Side-chain swaps in a minibinder against aromatase

Target sequence, from aromatase: MFEGHDTTASGLSWVLYNLAKHPEYQERCRAEVDDLLEGRDSDENDLSNLPFITMCIKESLRLYPPVPAVTRRLTQEMTVPGKRVIPPGNICLVSIYGTHHNPHIWPDPEVYNPLRFDPENSKGRSPYAFIPFSAGPRNCIGQNFAMAEMRVATALTVRRFRITPRDSKVRRLPELILRAEGGLWLRTAPPTGANN

Starting binder, 85 residues: MYIVLFINLKIKEVTVVVGDDDRPASDYGVYIRRISDDDWLVDYAAYRFRIVRSGDILRITLYERDDDGKYHQVPFDVDIDLRNQ

Folding the sequences together gives this model.
């Protein structure tokens, strides 16, 4: 059984790993949180407006989708690009990993770059190019909840810690949810260089 | 736009659709290799799909290539019971 908790935990681990590997993006995330909290009124714990952190989360989900593929059998014909018709009875496999790593959609697809999700850079990209939680209608509410959880957890983590990776490379495990072999291990330090 | 595999069990063929155009899948770096009538590999980037039919079960397994070029199974074993479809 897939629950949103397992995919959220896996997603968050990869987000923090990617931020640990990219100190400039981590610092920009921290600055975003600091700016938001310095301007707060009675709603100090509202962390919903974190656009750069959201971009970082999306880019992590692009590179490390928790569910790499989904399948179903066609019960009726389907017309695909080039006016081809796929008859019923075919098994359809939607490669989420393949879509997220397609170099014709995503230039330099193996490079972690949150700026791909800047609104200006997203213009003209199909909404089906980014499907980290699959494309089913019942996943809309779960997707929003998972994004909110990751946003809050990321914000609180980067505010309190400067994180760096313990291991320089991480291999994915063959489990129901995409996971790192040996876990994802991070080192923490204060964000302002405490020895000054 | 996306990569979708269509497995035609009647004629023993796999079709791959990439994006919204009619360019061949190899222009996108997708390679289909038929091992037998009931066994295919589909390679794209670091991922490899293996599609095996055994009787009434279609099993799709997914592998990822590591930095050393070795393939390791990703946790996505799909068994489709063709009697229930």
């Amino acid at each position: 059984m897939f629950e949103g908790h397992d995919t959220t935990a896996s997603g968050l681990s990869w987000v923090l790993y990617n931020l640990a590997k990219h100190p400039e993006y981590q610092e920009r995330c921290r600055a975003e949180v600091d700016d938001l909290l310095e301007g707060r009124d009675s709603d100090e714990n509202d962390l919903s407006n974190l656009p750069f952190i959201t971009m970082c989360i999306k880019e992590s989900l692009r590179l490390y989708p928790p569910v790499p593929a989904v399948t179903r059998r066609l019960t009726q014909e389907m017309t695909v690009p080039g006016k081809r018709v796929i008859p019923p009875g075919n098994i359809c496999l939607v490669s989420i990993y393949g879509t997220h790593h397609n170099p014709h959609i995503w230039p330099d697809p193996e490079v972690y770059n949150p700026l791909r999700f800047d609104p200006e850079n997203s213009k003209g990209r199909s909404p089906y190019a980014f499907i980290p939680f699959s494309a089913g209608p019942r996943n809309c509410i779960g997707q929003n909840f998972a994004m909110a959880e990751m946003r809050v957890a990321t914000a609180l983590t980067v505010r309190r810690f400067r994180i760096t990776p313990r291991d320089s490379k991480v291999r994915r495990l063959p489990e129901l949810i995409l996971r790192a072999e040996g876990g994802l291990w991070l080192r923490t330090a204060p964000p302002t260089g405490a020895n000054n | 736009m996306y990569i979708v595999l269509f497995i035609n069990l009647k004629i023993k063929e796999v079709t791959v659709v990439v994006g919204d155009d009619d360019r061949p899948a190899s222009d996108y770096g997708v390679y289909i290799r038929r091992i037998s009538d009931d066994d295919w590999l589909v390679d794209y980037a670091a991922y490899r799909f293996r599609i095996v039919r055994s009787g009434d079960i279609l099993r799709i397994t997914l592998y990822e290539r590591d930095d050393d070029g070795k393939y390791h199974q990703v946790p996505f074993d799909v068994d489709i019971d063709l009697r229930n479809q």

The site centred on a target strand and the residues just beyond it, from Asn90 to His104. The binder's first strand paired with it through backbone hydrogen bonds to target Ile91 and Leu93. Nearby lay a hydrophobic patch that included target Leu74, Met78 and Ile86, while the binder's C-terminal stretch rested against target Pro68, Ala69, Thr71 and Arg73.

All structures and binding effects here were computed rather than measured, so however plausible, they remain predictions. Each trial altered the best binder so far, called the reference, and was compared with it.

Trial 1. Given Asp20 to Tyr, predicted binding to the target dropped. Asp20 sat in a binder loop and only grazed target Pro81. The variant could not be placed reliably on the target, and so faint an original contact did not explain why a large aromatic side chain fared worse than a small acid.

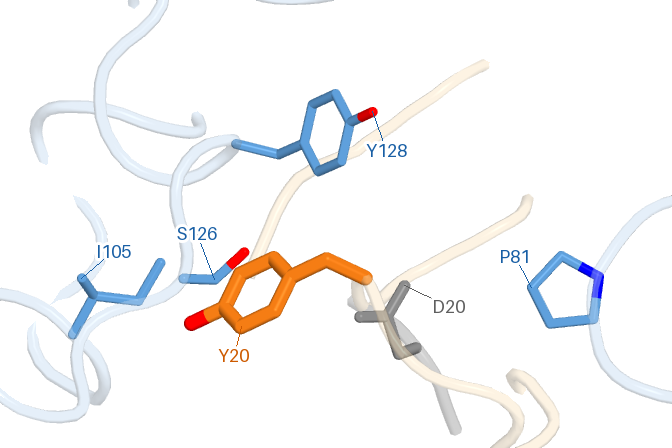
Asp20 to Tyr near target Pro81, Ile105, Ser126 and Tyr128, with the old side chain gray, the new one orange and target residues blue. The close-ups each come from a single predicted structure, whose polar contacts are dashed; only those that persist from model to model count as bonds in the text.

Trial 2. Asp22 to Leu with Tyr47 to Val weakened binding, by the computed estimate. Asp22, in a loop, had brushed target Gly82, and Tyr47, on strand 5, had packed against target Tyr97. No dependable complex emerged for the variant. Valine may have been too short to reach that target ring, but the effects of the two swaps could not be separated.

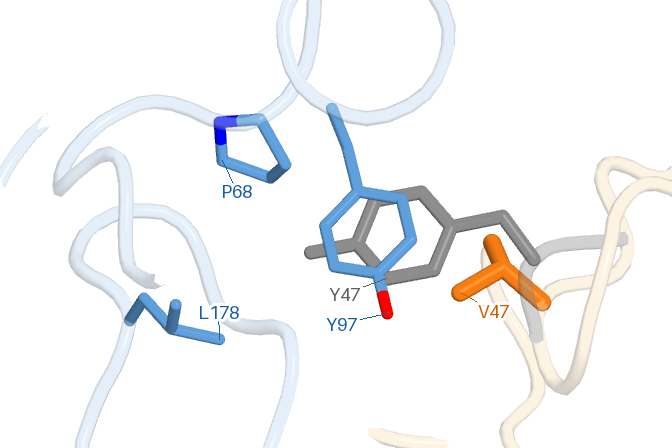
Tyr47 to Val, with target Pro68, Tyr97 and Leu178.

Trial 3. Leu58 to Phe was likely a large setback. On strand 6, the leucine had rested against target Ile91, one aliphatic side chain against another. The variant's placement was uncertain. A reasonable inference is that the bulkier, rigid ring did not fit the space, even though it kept the position hydrophobic.

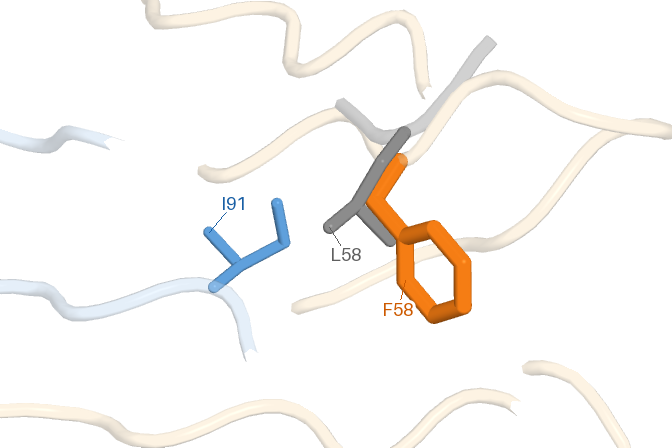
Leu58 to Phe beside target Ile91, with the variant overlaid on the reference's pose.

Trial 4. Following Phe6 to Val and Val74 to Thr, the target was predicted to be bound worse than by the reference. Phe6 had reached from strand 1 into the patch formed by target Leu74, Met78, Val80, Ile86 and Cys92, whereas loop residue Val74 had hardly met target Pro174. Losing the ring's broad hydrophobic contact seemed the likelier cause, although the swaps were not tested apart and the variant gave no trustworthy pose.

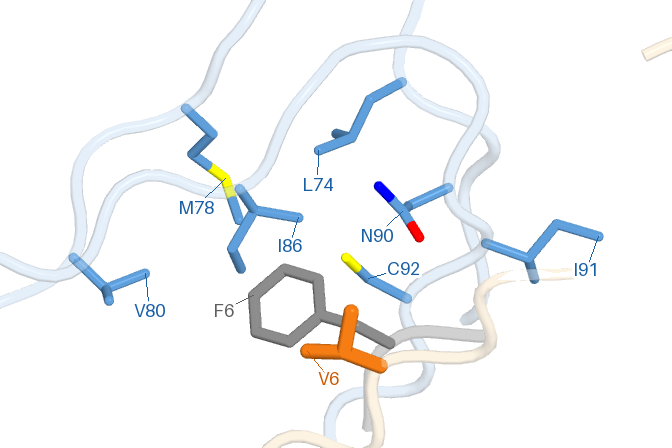
Phe6 to Val among target Leu74, Met78, Val80, Ile86 and Cys92.

Trial 5. The Val18 to Pro variant bound the target worse in the prediction. Val18 lay in the loop after strand 2, in marginal contact with target Asn102, and the proline's contacts could not be established. Proline restricts the backbone and lacks an amide hydrogen, so it may have disturbed the binder's local shape.

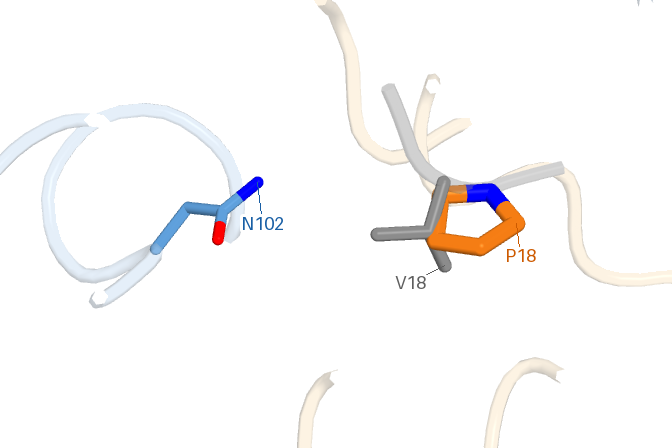
Val18 to Pro, with target Asn102.

Trial 6. With Ile3 to Val, modelled binding fell. Ile3, just ahead of strand 1, had made backbone hydrogen bonds to target Ser95 and Thr99 and packed against target Ser95 and Gly98. Valine keeps the branching but is a carbon shorter. That small loss of surface may have mattered in this particular design, though no reliable pose was available to show it. The starting design remained the reference.

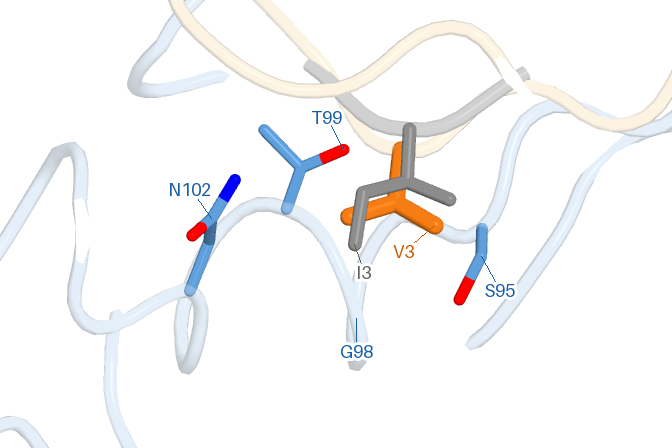
Ile3 to Val, with target Ser95, Gly98, Thr99 and Asn102.

Trial 7. The prediction was that Tyr2 to Pro with Glu64 to Arg strengthened binding. In the N-terminal loop, proline kept the tyrosine's contact with target Tyr128 and gave up the one with target Thr99. On strand 6, Glu64 had lacked a steady partner, whereas arginine reached target Glu110. Elsewhere, binder Pro75 and Asp77 met target Arg172 and Pro174 respectively, and binder Ile7 lost its packing against target Ile91. A positive charge near a target acid could have helped, as could a stiffer loop, but neither swap was isolated. Both were carried forward.

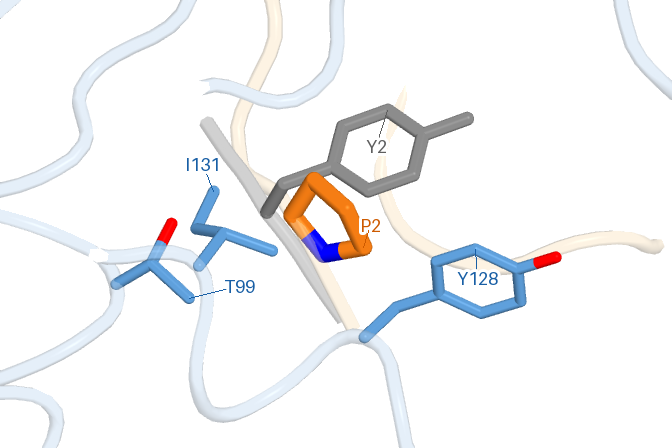
Tyr2 to Pro, with target Thr99, Tyr128 and Ile131.

Trial 8. Ile60 to Val was likely an improvement. Both side chains packed from strand 6 against target Leu93. The new contacts appeared elsewhere, between binder Ile3 and target Thr99 and between binder Gln85 and target Ile91. Perhaps the smaller residue let the two surfaces settle together more comfortably. This variant became the reference.

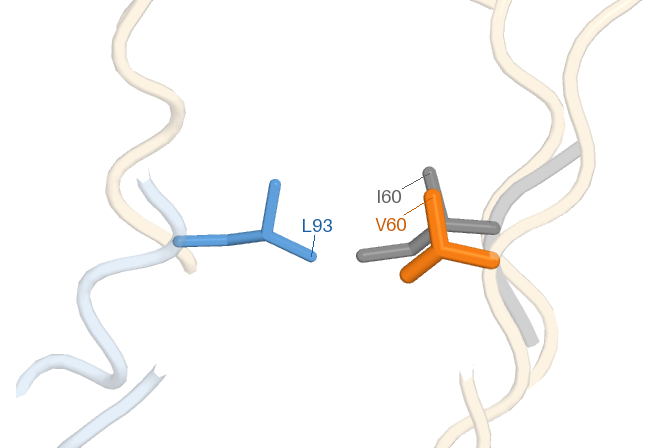
Ile60 to Val beside target Leu93.

Trial 9. After Val4 to Leu and Ile7 to Phe, the target was expected to be held less well than by the reference. Both swaps enlarged side chains on strand 1. Leu4 still touched target Val94, while Phe7 kept the backbone bond to target Ile91 and added packing against target Ile91 and Leu93. Binder Tyr28 and Leu82 also picked up contacts. These gains did not account for the result, though extra bulk may have strained the paired strands. Neither swap was kept.

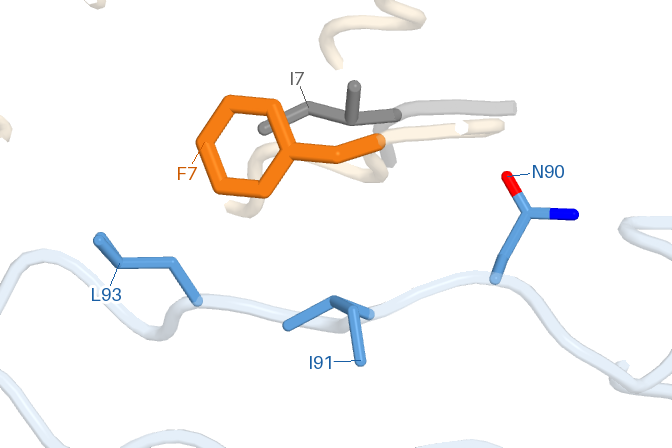
Ile7 to Phe, with target Asn90, Ile91 and Leu93.

Trial 10. The Phe49 to Tyr variant was computed to bind the target better. The ring on strand 5 still lay against target Ser95 and now also hydrogen-bonded to it, suggesting that the added hydroxyl suited this polar spot. Packing shifted elsewhere too: binder Tyr47 and Leu58 gained contact with target Tyr97 and Ile91 respectively, while binder Leu5 and Ile80 lost some packing. Tyr49 joined the reference.

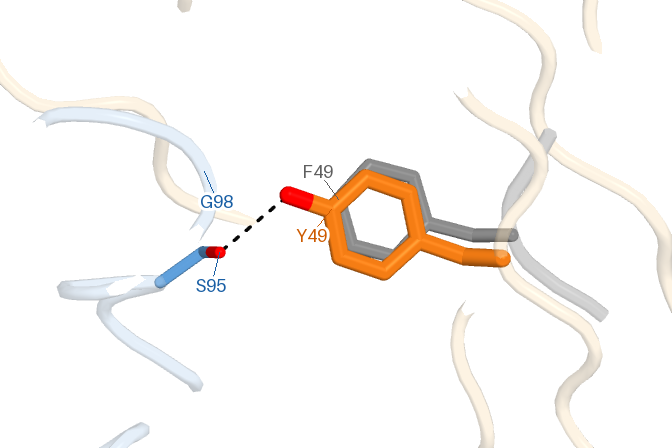
Phe49 to Tyr, with target Ser95 and Gly98.

Trial 11. Given Ile3 to Val, now in the updated reference, predicted binding stayed level. Valine preserved the backbone bonds and the packing against target Ser95, Gly98 and Thr99, losing only target Asn102. The same swap had hurt in trial 6, so the intervening changes had perhaps made the interface less dependent on this side chain. The reference kept Ile3.

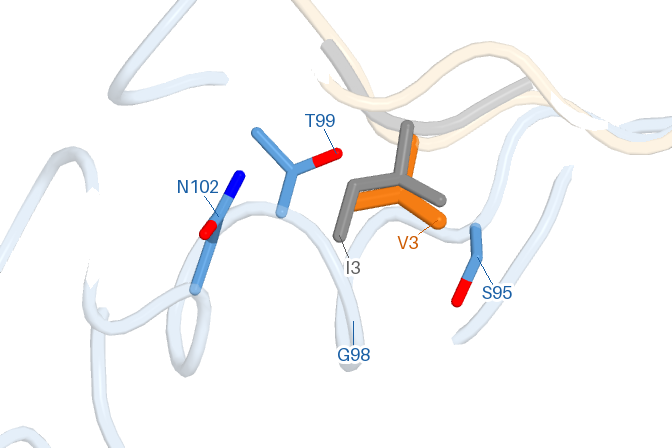
Ile3 to Val beside target Ser95, Gly98, Thr99 and Asn102.

Trial 12. By the computed estimate, Tyr44 to Phe with Val74 to Ala left binding about unchanged. On strand 4, Phe44 lost the hydrogen bond to target Asn102 but packed against that residue and its neighbours Pro103 and His104. Ala74 gave up the valine's contact with target Tyr97 and only skimmed target Arg172 and Pro174. Gains and losses may have cancelled, and the reference stood.

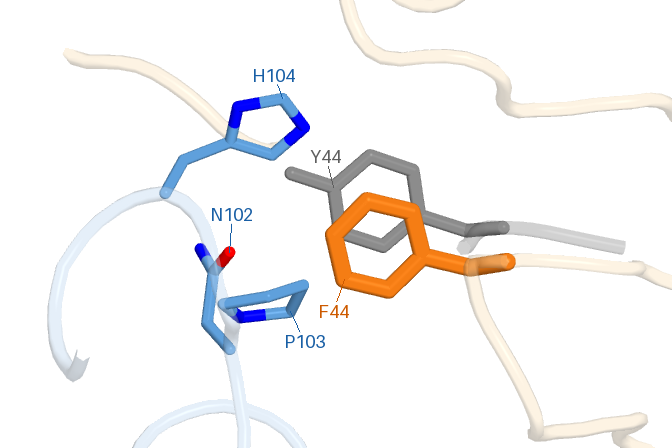
Tyr44 to Phe, with target Asn102, Pro103 and His104.

Trial 13. Arg64 to Pro with Phe76 to Ile was likely a setback. Pro64 touched target Tyr97, but the arginine's salt bridge to target Glu110 was gone, and proline generally suits strands poorly. Loop residue Ile76 kept target Pro68 and Tyr97 and gained target Leu178, but lost the ring's contacts with target Ala69 and Ser95. Either swap could have been responsible, and both were dropped.

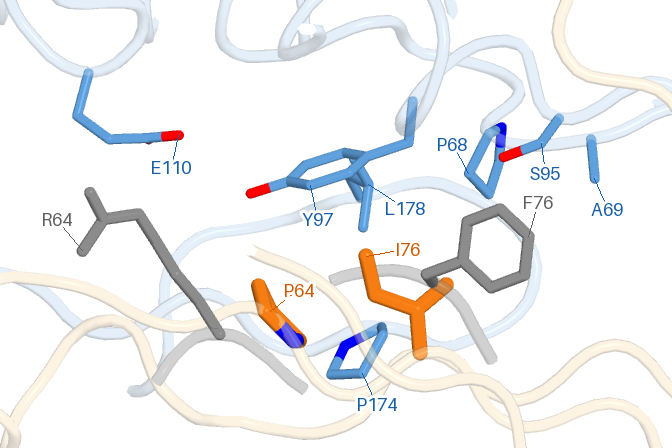
Phe76 to Ile and Arg64 to Pro, with target Pro68, Ala69, Ser95, Tyr97, Glu110 and Leu178.

Trial 14. Following Asp20 to Ala and Tyr44 to Phe, the target was predicted to be bound about as well as by the reference. Alanine, like aspartate, merely grazed target Pro81. Phe44 again lost the hydrogen bond to target Asn102, while packing against it and target His104. Together with trial 12, this suggested that the hydroxyl was dispensable. The result also implied that tyrosine's bulk, more than the lost charge, had been the trouble in trial 1. The reference was unchanged.

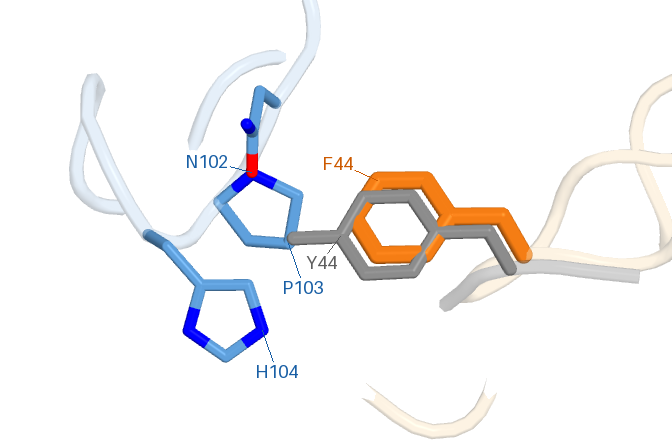
Tyr44 to Phe beside target Asn102, Pro103 and His104.

Trial 15. With Val74 to Phe and Val78 to Met, modelled binding dropped sharply. On strand 8, Met78 packed against target Ala69 and Thr71, which valine had only brushed. However, Phe74 found no steady partner, binder positions 74 and 75 both lost target Tyr97, and binder Phe76 lost target Ala69. One or both larger side chains may have displaced this loop, and neither was kept.

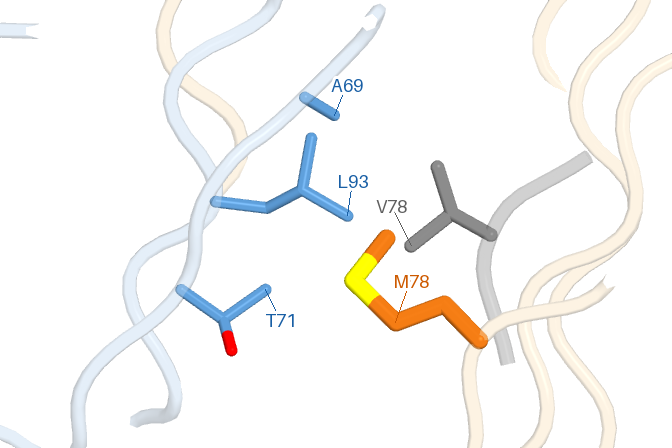
Val78 to Met, with target Ala69, Thr71 and Leu93.

Trial 16. The prediction was that Ile3 to Leu with Tyr47 to Met left binding much the same. Leu3 retained the backbone bonds but packed only against target Gly98. Met47 lost the tyrosine's hydrogen bonds to target His101 and Glu110, yet covered target Tyr97, Gly98 and His101. Set beside the valine of trial 2, this hinted that reach mattered more than hydrogen bonding at position 47, although both trials included a second swap. The reference stood.

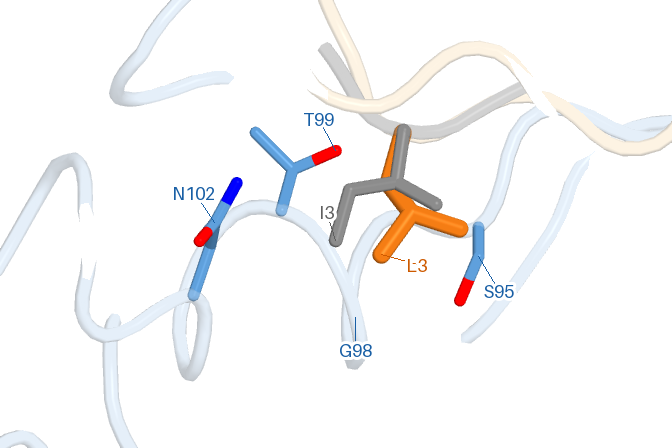
Ile3 to Leu, with target Ser95, Gly98, Thr99 and Asn102.

The best design overall was that of trial 10, which carried Tyr2 to Pro, Phe49 to Tyr, Ile60 to Val and Glu64 to Arg. It was predicted to bind far better than the start, and its interface was modelled with confidence.

Final binder: MPIVLFINLKIKEVTVVVGDDDRPASDYGVYIRRISDDDWLVDYAAYRYRIVRSGDILRVTLYRRDDDGKYHQVPFDVDIDLRNQ

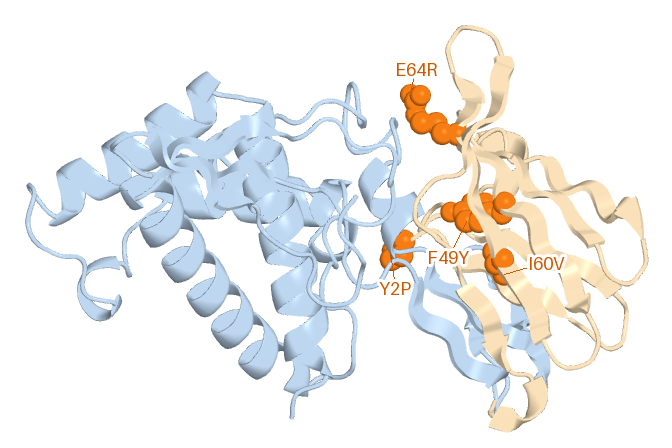
The whole final complex, with the target pale blue, the binder pale orange and the side chains that differ from the start as orange spheres.

For this target, the predictions favored a binder whose backbone at positions 3, 5 and 7 paired with target Ser95, Leu93 and Ile91, with a large hydrophobic ring at binder position 6 against the patch around target Met78. Modest aliphatic side chains, Leu58 and Val60, suited target Ile91 and Leu93. At the polar spots, the predictions favored binder Tyr49 bonding to target Ser95 and, on the evidence of paired swaps only, Arg64 facing target Glu110 along with Pro2 against target Tyr128. With the same caution, they favored a long side chain at binder position 47 and an aromatic one at 76, both against target Tyr97.

In the best design, valine or leucine at position 3, phenylalanine at 44 and alanine at 20 or 74 appeared tolerable. The predictions disfavored phenylalanine at 58, tyrosine at 20 and proline at 18, as well as jointly enlarging positions 4 and 7 or 74 and 78. Above all, they argued against extra hydrophobic bulk along the paired strands, even where it added contacts.